# Reading a minibinder interface on 3-deoxy-manno-octulosonate cytidylyltransferase

A tyrosine sits at the end of a target helix, offering an aromatic ring to pack against and a hydroxyl to hydrogen-bond with. It belongs to 3-deoxy-manno-octulosonate cytidylyltransferase from Bacillota, the target of our 70-residue minibinder. All structures and effects on binding here come from computation, not laboratory measurement.

Target sequence: MKVICVVQARMGSERLPGKVIKKLGGKPMVLFTLERLSKSRYIDKLVLATSDKKQDDPLAREVSEAGFDVFRGDEDNVLKRYAETVKKYMGDEQCAVVRVTGDCPFIDPVIVDNVITNFLYNDNDYVRLDVPDSFIRGFDVEVFSSKAMLEVYNKVKDVNTEEYAPYKEHVTLYMYRHPKEYHVGYVKGNEKFSKDYRLCVDTKEDFQLVENICKHFQDEYVSASNIVSYLDENPEVSAINSEINQKKA

Starting binder: SMKKIVMLKVIEVLKDVLENNNKREPEATIADADFFLGMMEKDAPNLSPELLGLGREIRELNEAVKKRFA

Predicted complex (target, then binder):
Amino acid sequence: MKVICVVQARMGSERLPGKVIKKLGGKPMVLFTLERLSKSRYIDKLVLATSDKKQDDPLAREVSEAGFDVFRGDEDNVLKRYAETVKKYMGDEQCAVVRVTGDCPFIDPVIVDNVITNFLYNDNDYVRLDVPDSFIRGFDVEVFSSKAMLEVYNKVKDVNTEEYAPYKEHVTLYMYRHPKEYHVGYVKGNEKFSKDYRLCVDTKEDFQLVENICKHFQDEYVSASNIVSYLDENPEVSAINSEINQKKA
Amino acid sequence: SMKKIVMLKVIEVLKDVLENNNKREPEATIADADFFLGMMEKDAPNLSPELLGLGREIRELNEAVKKRFA
Repeated sequence: MKVICVVQARMGSERLPGKVIKKLGGKPMVLFTLERLSKSRYIDKLVLATSDKKQDDPLAREVSEAGFDVFRGDEDNVLKRYAETVKKYMGDEQCAVVRVTGDCPFIDPVIVDNVITNFLYNDNDYVRLDVPDSFIRGFDVEVFSSKAMLEVYNKVKDVNTEEYAPYKEHVTLYMYRHPKEYHVGYVKGNEKFSKDYRLCVDTKEDFQLVENICKHFQDEYVSASNIVSYLDENPEVSAINSEINQKKA
Repeated sequence: SMKKIVMLKVIEVLKDVLENNNKREPEATIADADFFLGMMEKDAPNLSPELLGLGREIRELNEAVKKRFA
């Protein structure tokens, strides 16, 4: 079974405009995500999926110039963008689809491979990392069958109601909310990864945290395990984006 | 079965490391195999003799990688 990883990303961000190409260690943040994913042993095809709007031209350029495939599609209908991306690369056979967002610069190829092999080994339509309940946010990965996703797309694409609008925006939401139709599995965290950290980037504080990690290790390919150990040993670092200290100056 | 297909892929990945034909450091390959073996151990009562045999091969290959690159 072919494994196609689709990384969704856009320049648009309310709290940190242009975050995905904001420089982390001298290169666009989205390239940390893509280059780390290229170390996976189970991903056969890796593609960035962004919008066809001019606003996303800088993102598409940075990624294509770095040597990665780019698919350009609908800005807001992310489910449609995923369906079209997967159809382009799957050929005549169903595949496994890996979903990652471009705001996770420290996505871990070992964790990703574990979710892939869990999906392939078990009989689920959709497997997710158990974020945030038992797994740190920022290592987020989802794996699902192309058959299930394309069925959802066909159910949703022509329904133009408020009830169905979230299903178009959020690729896996329909499957998650319909457990009688789609079997959903989970990869749970162990003691190491069951922590209250956030390593995805939405705010300037989130970006400051990943900058600290990047500067400390000076290794784009640093493992999730080493990052977590660093945060465990240095609580002032994880405090950079901590909700516990909600007193913003 | 899909279990057999993925077990054969894990075997292929481990053999590629031993032959130096992989894109990843041996440590990462060991970590992936350890996770997969942990999942299989929980499922062992449900596995056929054939699948149990593949599981033993995965364990032996992973130990060989650990020994060579530790």

That tyrosine is the target's Tyr121, and binder helices 1 and 2 both meet it. Each trial mutates the parent, meaning the best design so far, and is compared with it.

## Trial 1: P26A

Problem: What happens to predicted affinity when P26A enters the binder?

Solution: Predicted affinity rises sharply, and this variant becomes the parent. Neither proline nor alanine at this helix 2 position holds a steady contact with the target, and binder Asp32 even loses its packing against target Asp113. Contacts therefore do not explain the gain. Proline lacks a backbone amide hydrogen, so alanine may simply make a better helix.

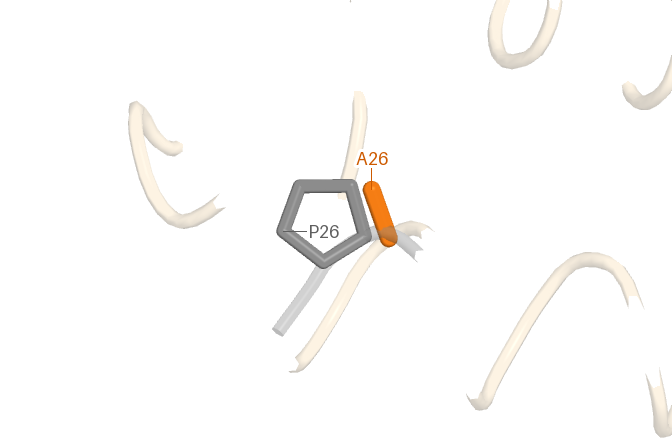
P26A, with the old side chain gray and the new one orange; target residues, blue in close-ups, are too distant to appear. The close-ups each come from a single predicted structure, whose polar contacts are dashed; the description keeps to bonds found in a majority of the models.

## Trial 2: V13I/R24E

Problem: Should we prioritize V13I/R24E when choosing binders to make?

Solution: There is no particular reason to; predicted binding is about the same, and the parent stays. On helix 1, Ile13 keeps valine's contact with target Arg41 and adds Tyr42. On helix 2, Glu24 gives up arginine's salt bridge to target Asp219 and its packing against Tyr221, while binder Thr29 gains a hydrogen bond to target Arg41. These changes may cancel, or each may matter little.

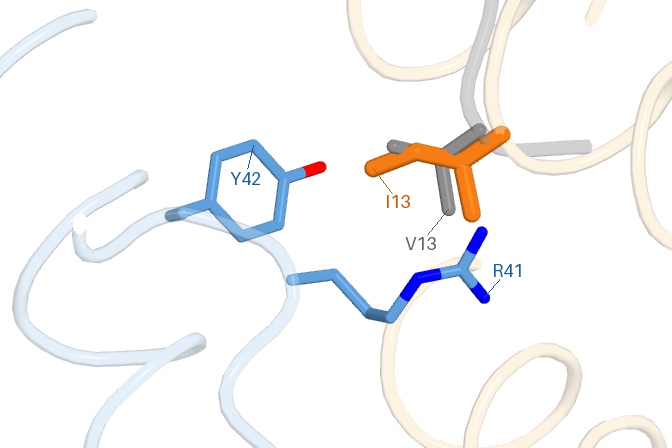
V13I beside target Arg41 and Tyr42.

## Trial 3: F36L/M40Y

Problem: Does F36L/M40Y weaken modelled binding?

Solution: Yes, the model says it does. On helix 2, Phe36 spans target Thr117 and Tyr121, whereas leucine reaches only Thr117. Binder Met40 also rests against Tyr121, which the incoming tyrosine merely grazes. Uncovering that target ring is a likely cause, though we cannot divide the blame.

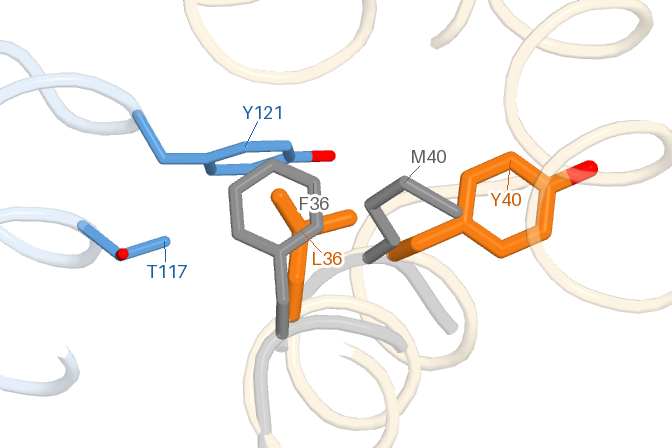
F36L/M40Y beside target Thr117 and Tyr121.

## Trial 4: V6H

Problem: How does computed affinity respond to V6H?

Solution: Computed affinity falls steeply. Val6, on helix 1, nestles against target Thr117, Leu120 and Tyr121. Histidine keeps the first two, hydrogen-bonds to Thr117 and reaches target Tyr42, but leaves Tyr121. Binder Met7 and Met40 lose Tyr121 too. The larger, polar ring seems to disturb more packing than its new contacts repay.

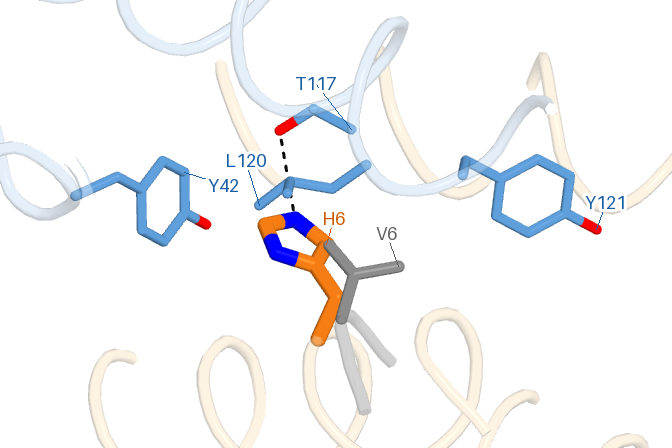
V6H among target Tyr42, Thr117, Leu120 and Tyr121.

## Trial 5: F36E

Problem: Does F36E deserve priority?

Solution: No; predicted binding drops greatly. Phe36 lies against target Thr117 and Tyr121, but the glutamate variant cannot be placed reliably, so its contacts are unknown. Plausibly, a charged group is too costly to strip of water in the space the nonpolar ring fills.

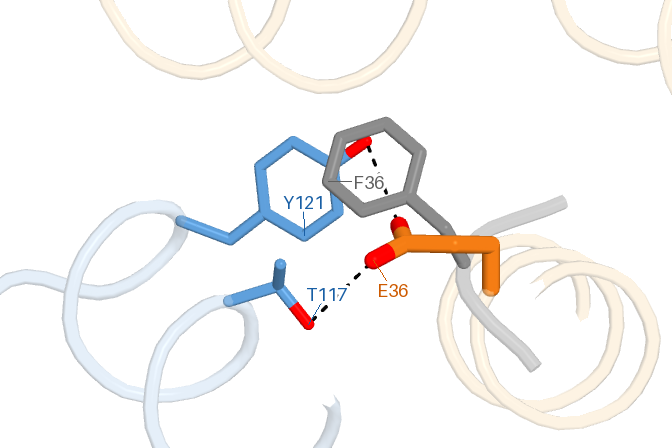
F36E with target Thr117 and Tyr121.

## Trial 6: R24H/F35L

Problem: Is R24H/F35L expected to weaken binding?

Solution: Yes, predicted binding is weaker. Binder His24 loses arginine's salt bridge to target Asp219 and only brushes Tyr221. Further along helix 2, Phe35 covers target Asn114, Asn118 and Val187, while leucine retains only Asn114. Trial 2 loses the same bridge without a net penalty, which points toward F35L, although neither mutation is tested alone.

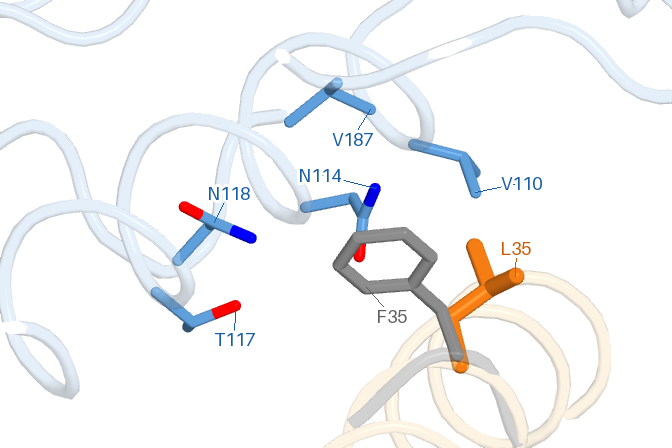
F35L near target Asn114, Asn118 and Val187.

## Trial 7: D32E/M40V

Problem: What does D32E/M40V do to predicted affinity?

Solution: Predicted affinity rises, and both mutations join P26A in the parent. On helix 2, Asp32 only skims target Val110, Asp113 and Asn114; the longer glutamate packs against Val110 and Asp113, despite the latter's like charge. Binder Val40 keeps methionine's contact with target Tyr121, and binder Val13 gains target Tyr42. Closer packing may outweigh the repulsion, but the credit belongs to the pair.

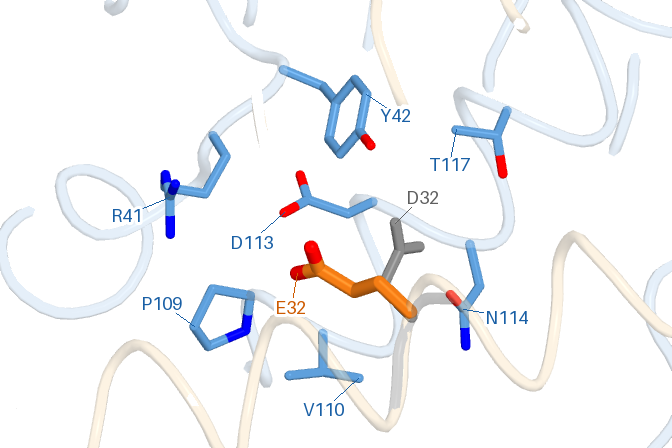
D32E near target Val110, Asp113 and Asn114.

## Trial 8: F35S/F36T

Problem: Should F35S/F36T move up our list?

Solution: No, move it down; modelled binding is far weaker. Binder Ser35 keeps target Asn114 but loses Asn118 and Val187, and binder Thr36 holds neither Thr117 nor Tyr121 on the target. Binder Glu32 gains a salt bridge to target Arg41 and a hydrogen bond to Tyr42, which binder Val10 and Val13 no longer touch. The new polar links apparently cannot replace two broad aromatic surfaces.

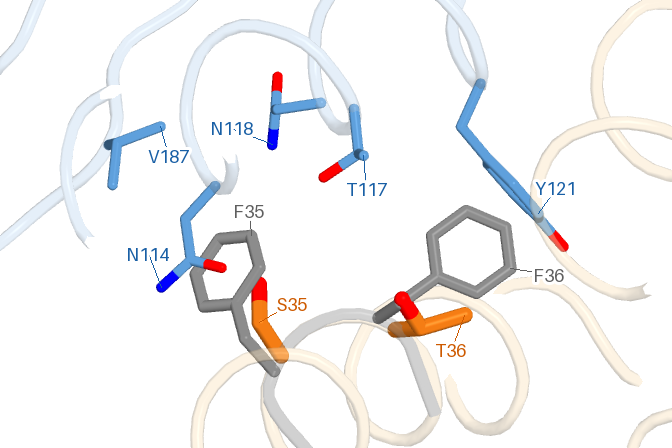
F35S/F36T facing target Asn114, Thr117, Asn118, Tyr121 and Val187.

## Trial 9: V6T

Problem: Does V6T weaken predicted binding?

Solution: No, it looks unaffected in the model, and the parent stays. Binder Thr6 loses valine's contact with target Thr117, keeps Leu120 and Tyr121, and hydrogen-bonds to the Leu120 backbone. Threonine is shaped much like valine, so the contrast with histidine suggests that shape matters more than polarity here.

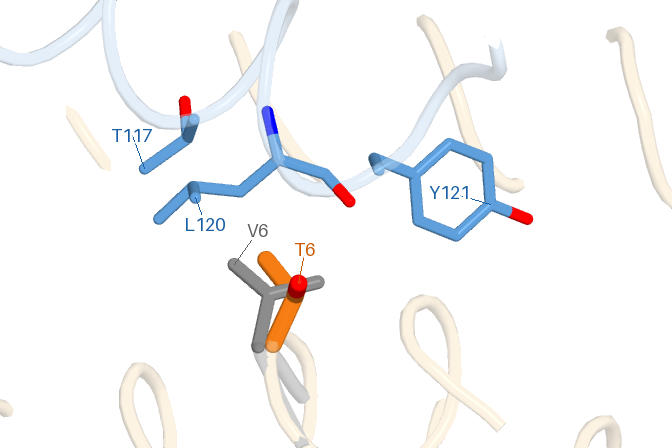
V6T beside target Thr117, Leu120 and Tyr121.

## Trial 10: E25D/F35Y

Problem: Where does computed affinity go with E25D/F35Y?

Solution: Computed affinity holds steady, and neither mutation is kept. On helix 2, Glu25 leans on target Arg41, which the shorter aspartate scarcely reaches. Binder Tyr35 preserves the ring's packing against target Asn114 and Val187 and now meets Asn118 through a hydrogen bond. Binder Glu32 also gains a salt bridge to target Arg41, with no evident net benefit.

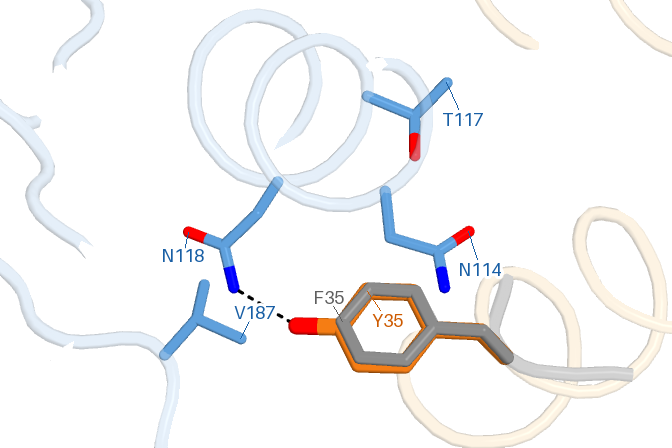
F35Y beside target Asn114, Thr117, Asn118 and Val187.

## Trial 11: M2Q/V13I

Problem: Is M2Q/V13I worth making ahead of the parent?

Solution: Not especially; predicted binding is essentially unchanged. At the start of helix 1, Met2 touches target Met1 and Leu120, and glutamine keeps only Leu120. Binder Ile13 meets target Arg41 and Tyr42 as valine does, while binder Val10 loses Tyr42. Both mutated positions appear to have some latitude.

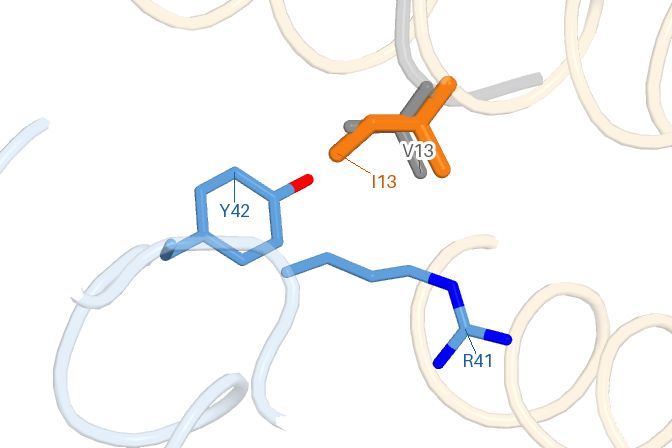
V13I next to target Arg41 and Tyr42.

## Trial 12: E25D

Problem: Does E25D alone weaken modelled binding?

Solution: No, modelled binding stays about level, and the parent is retained. As in trial 10, shortening binder Glu25 reduces its packing against target Arg41 to a glancing touch. With the mutation isolated, we can infer that this contact contributes little.

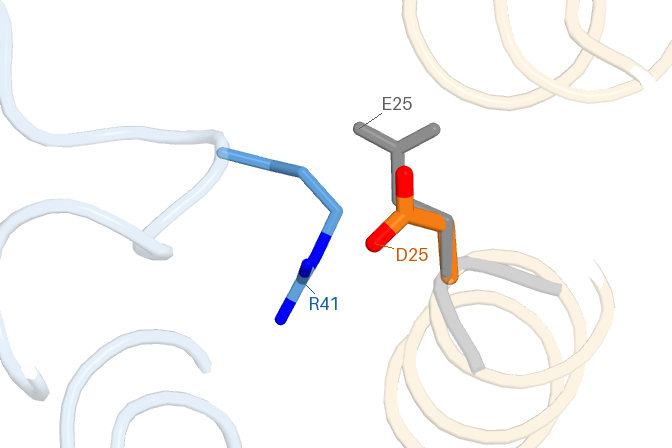
E25D beside target Arg41.

## Trial 13: K3W/F36L

Problem: What happens to predicted affinity with K3W/F36L?

Solution: Predicted affinity falls a long way. On helix 1, Trp3 touches target Tyr121 just as lysine does. Binder Leu36 again keeps only one of phenylalanine's two target partners, this time Tyr121. As in trial 8, binder Glu32 leaves target Val110 for Tyr42, and binder Val10 and Val13 lose that tyrosine. Both variants containing F36L fare worse, making leucine a suspect, but the bulky tryptophan may contribute.

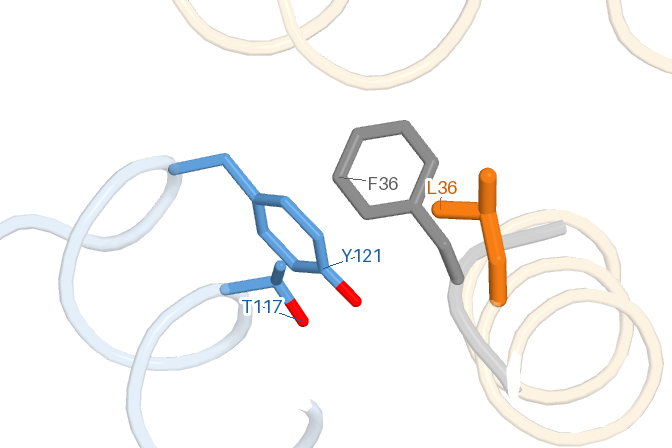
F36L beside target Thr117 and Tyr121.

## Trial 14: F35Y

Problem: Should we prioritize F35Y by itself?

Solution: Nothing argues for it; computed binding is about the same, so Phe35 stays. Binder Tyr35 packs against target Asn114, trades packing for a hydrogen bond at Asn118, and here loses Val187. Together with trial 10, this suggests that either ring serves.

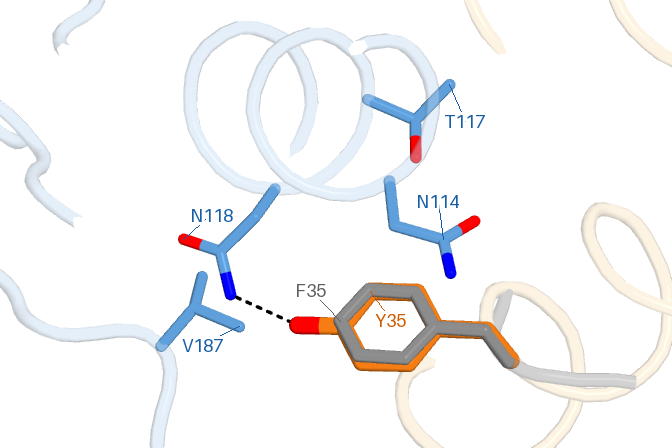
F35Y near target Asn114, Thr117, Asn118 and Val187.

## Trial 15: V6I/E32H

Problem: Does V6I/E32H weaken predicted binding?

Solution: No, the prediction hardly moves, and the parent stays. Binder Ile6 keeps target Thr117, Leu120 and Tyr121 and adds Tyr42, which binder Val13 loses. Binder His32 leaves target Val110, keeps Asp113 without a like charge, and reaches Tyr42, Asn114 and Thr117, hydrogen-bonding to the last. The contacts do not explain why these additions bring no gain.

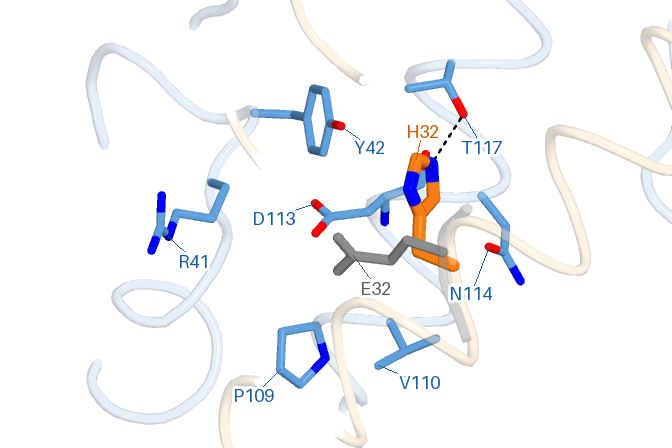
E32H among target Tyr42, Val110, Asp113, Asn114 and Thr117.

## The design with P26A/D32E/M40V

The best design overall comes from trial 7 and is predicted to bind far better than the start, with a confidently modelled interface.

Final binder: SMKKIVMLKVIEVLKDVLENNNKREAEATIAEADFFLGMVEKDAPNLSPELLGLGREIRELNEAVKKRFA

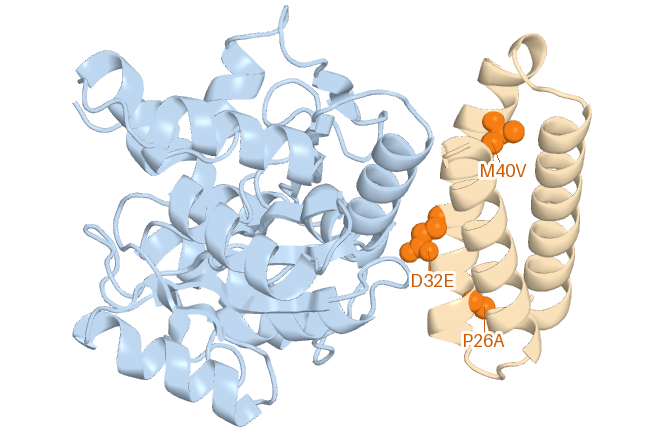
The whole complex, with the target pale blue, the binder pale orange and the P26A/D32E/M40V side chains as orange spheres.

## What does this target want from a binder?

The predictions favor enclosing target Tyr121, here with binder Lys3, Val6, Met7, Phe36, Met39 and Val40, plus a hydrogen bond from Asp43. They favor phenylalanine at binder position 36, spanning target Thr117 and Tyr121, and phenylalanine or tyrosine at 35, over target Asn114 and Asn118. Binder position 6 suits a beta-branched side chain: valine, threonine or, tested only in a pair, isoleucine.

On helix 2, they strongly prefer alanine to proline at 26, and favor Glu32 and Val40 together. Binder positions 2, 13 and 25 look more forgiving. Binder Asp16 and Arg24 form salt bridges with target Arg41 and Asp219, respectively, but no trial isolates their value.

The predictions argue against histidine at 6 and against replacing the rings at 35 and 36 with smaller or charged side chains, even when new hydrogen bonds or salt bridges appear in exchange.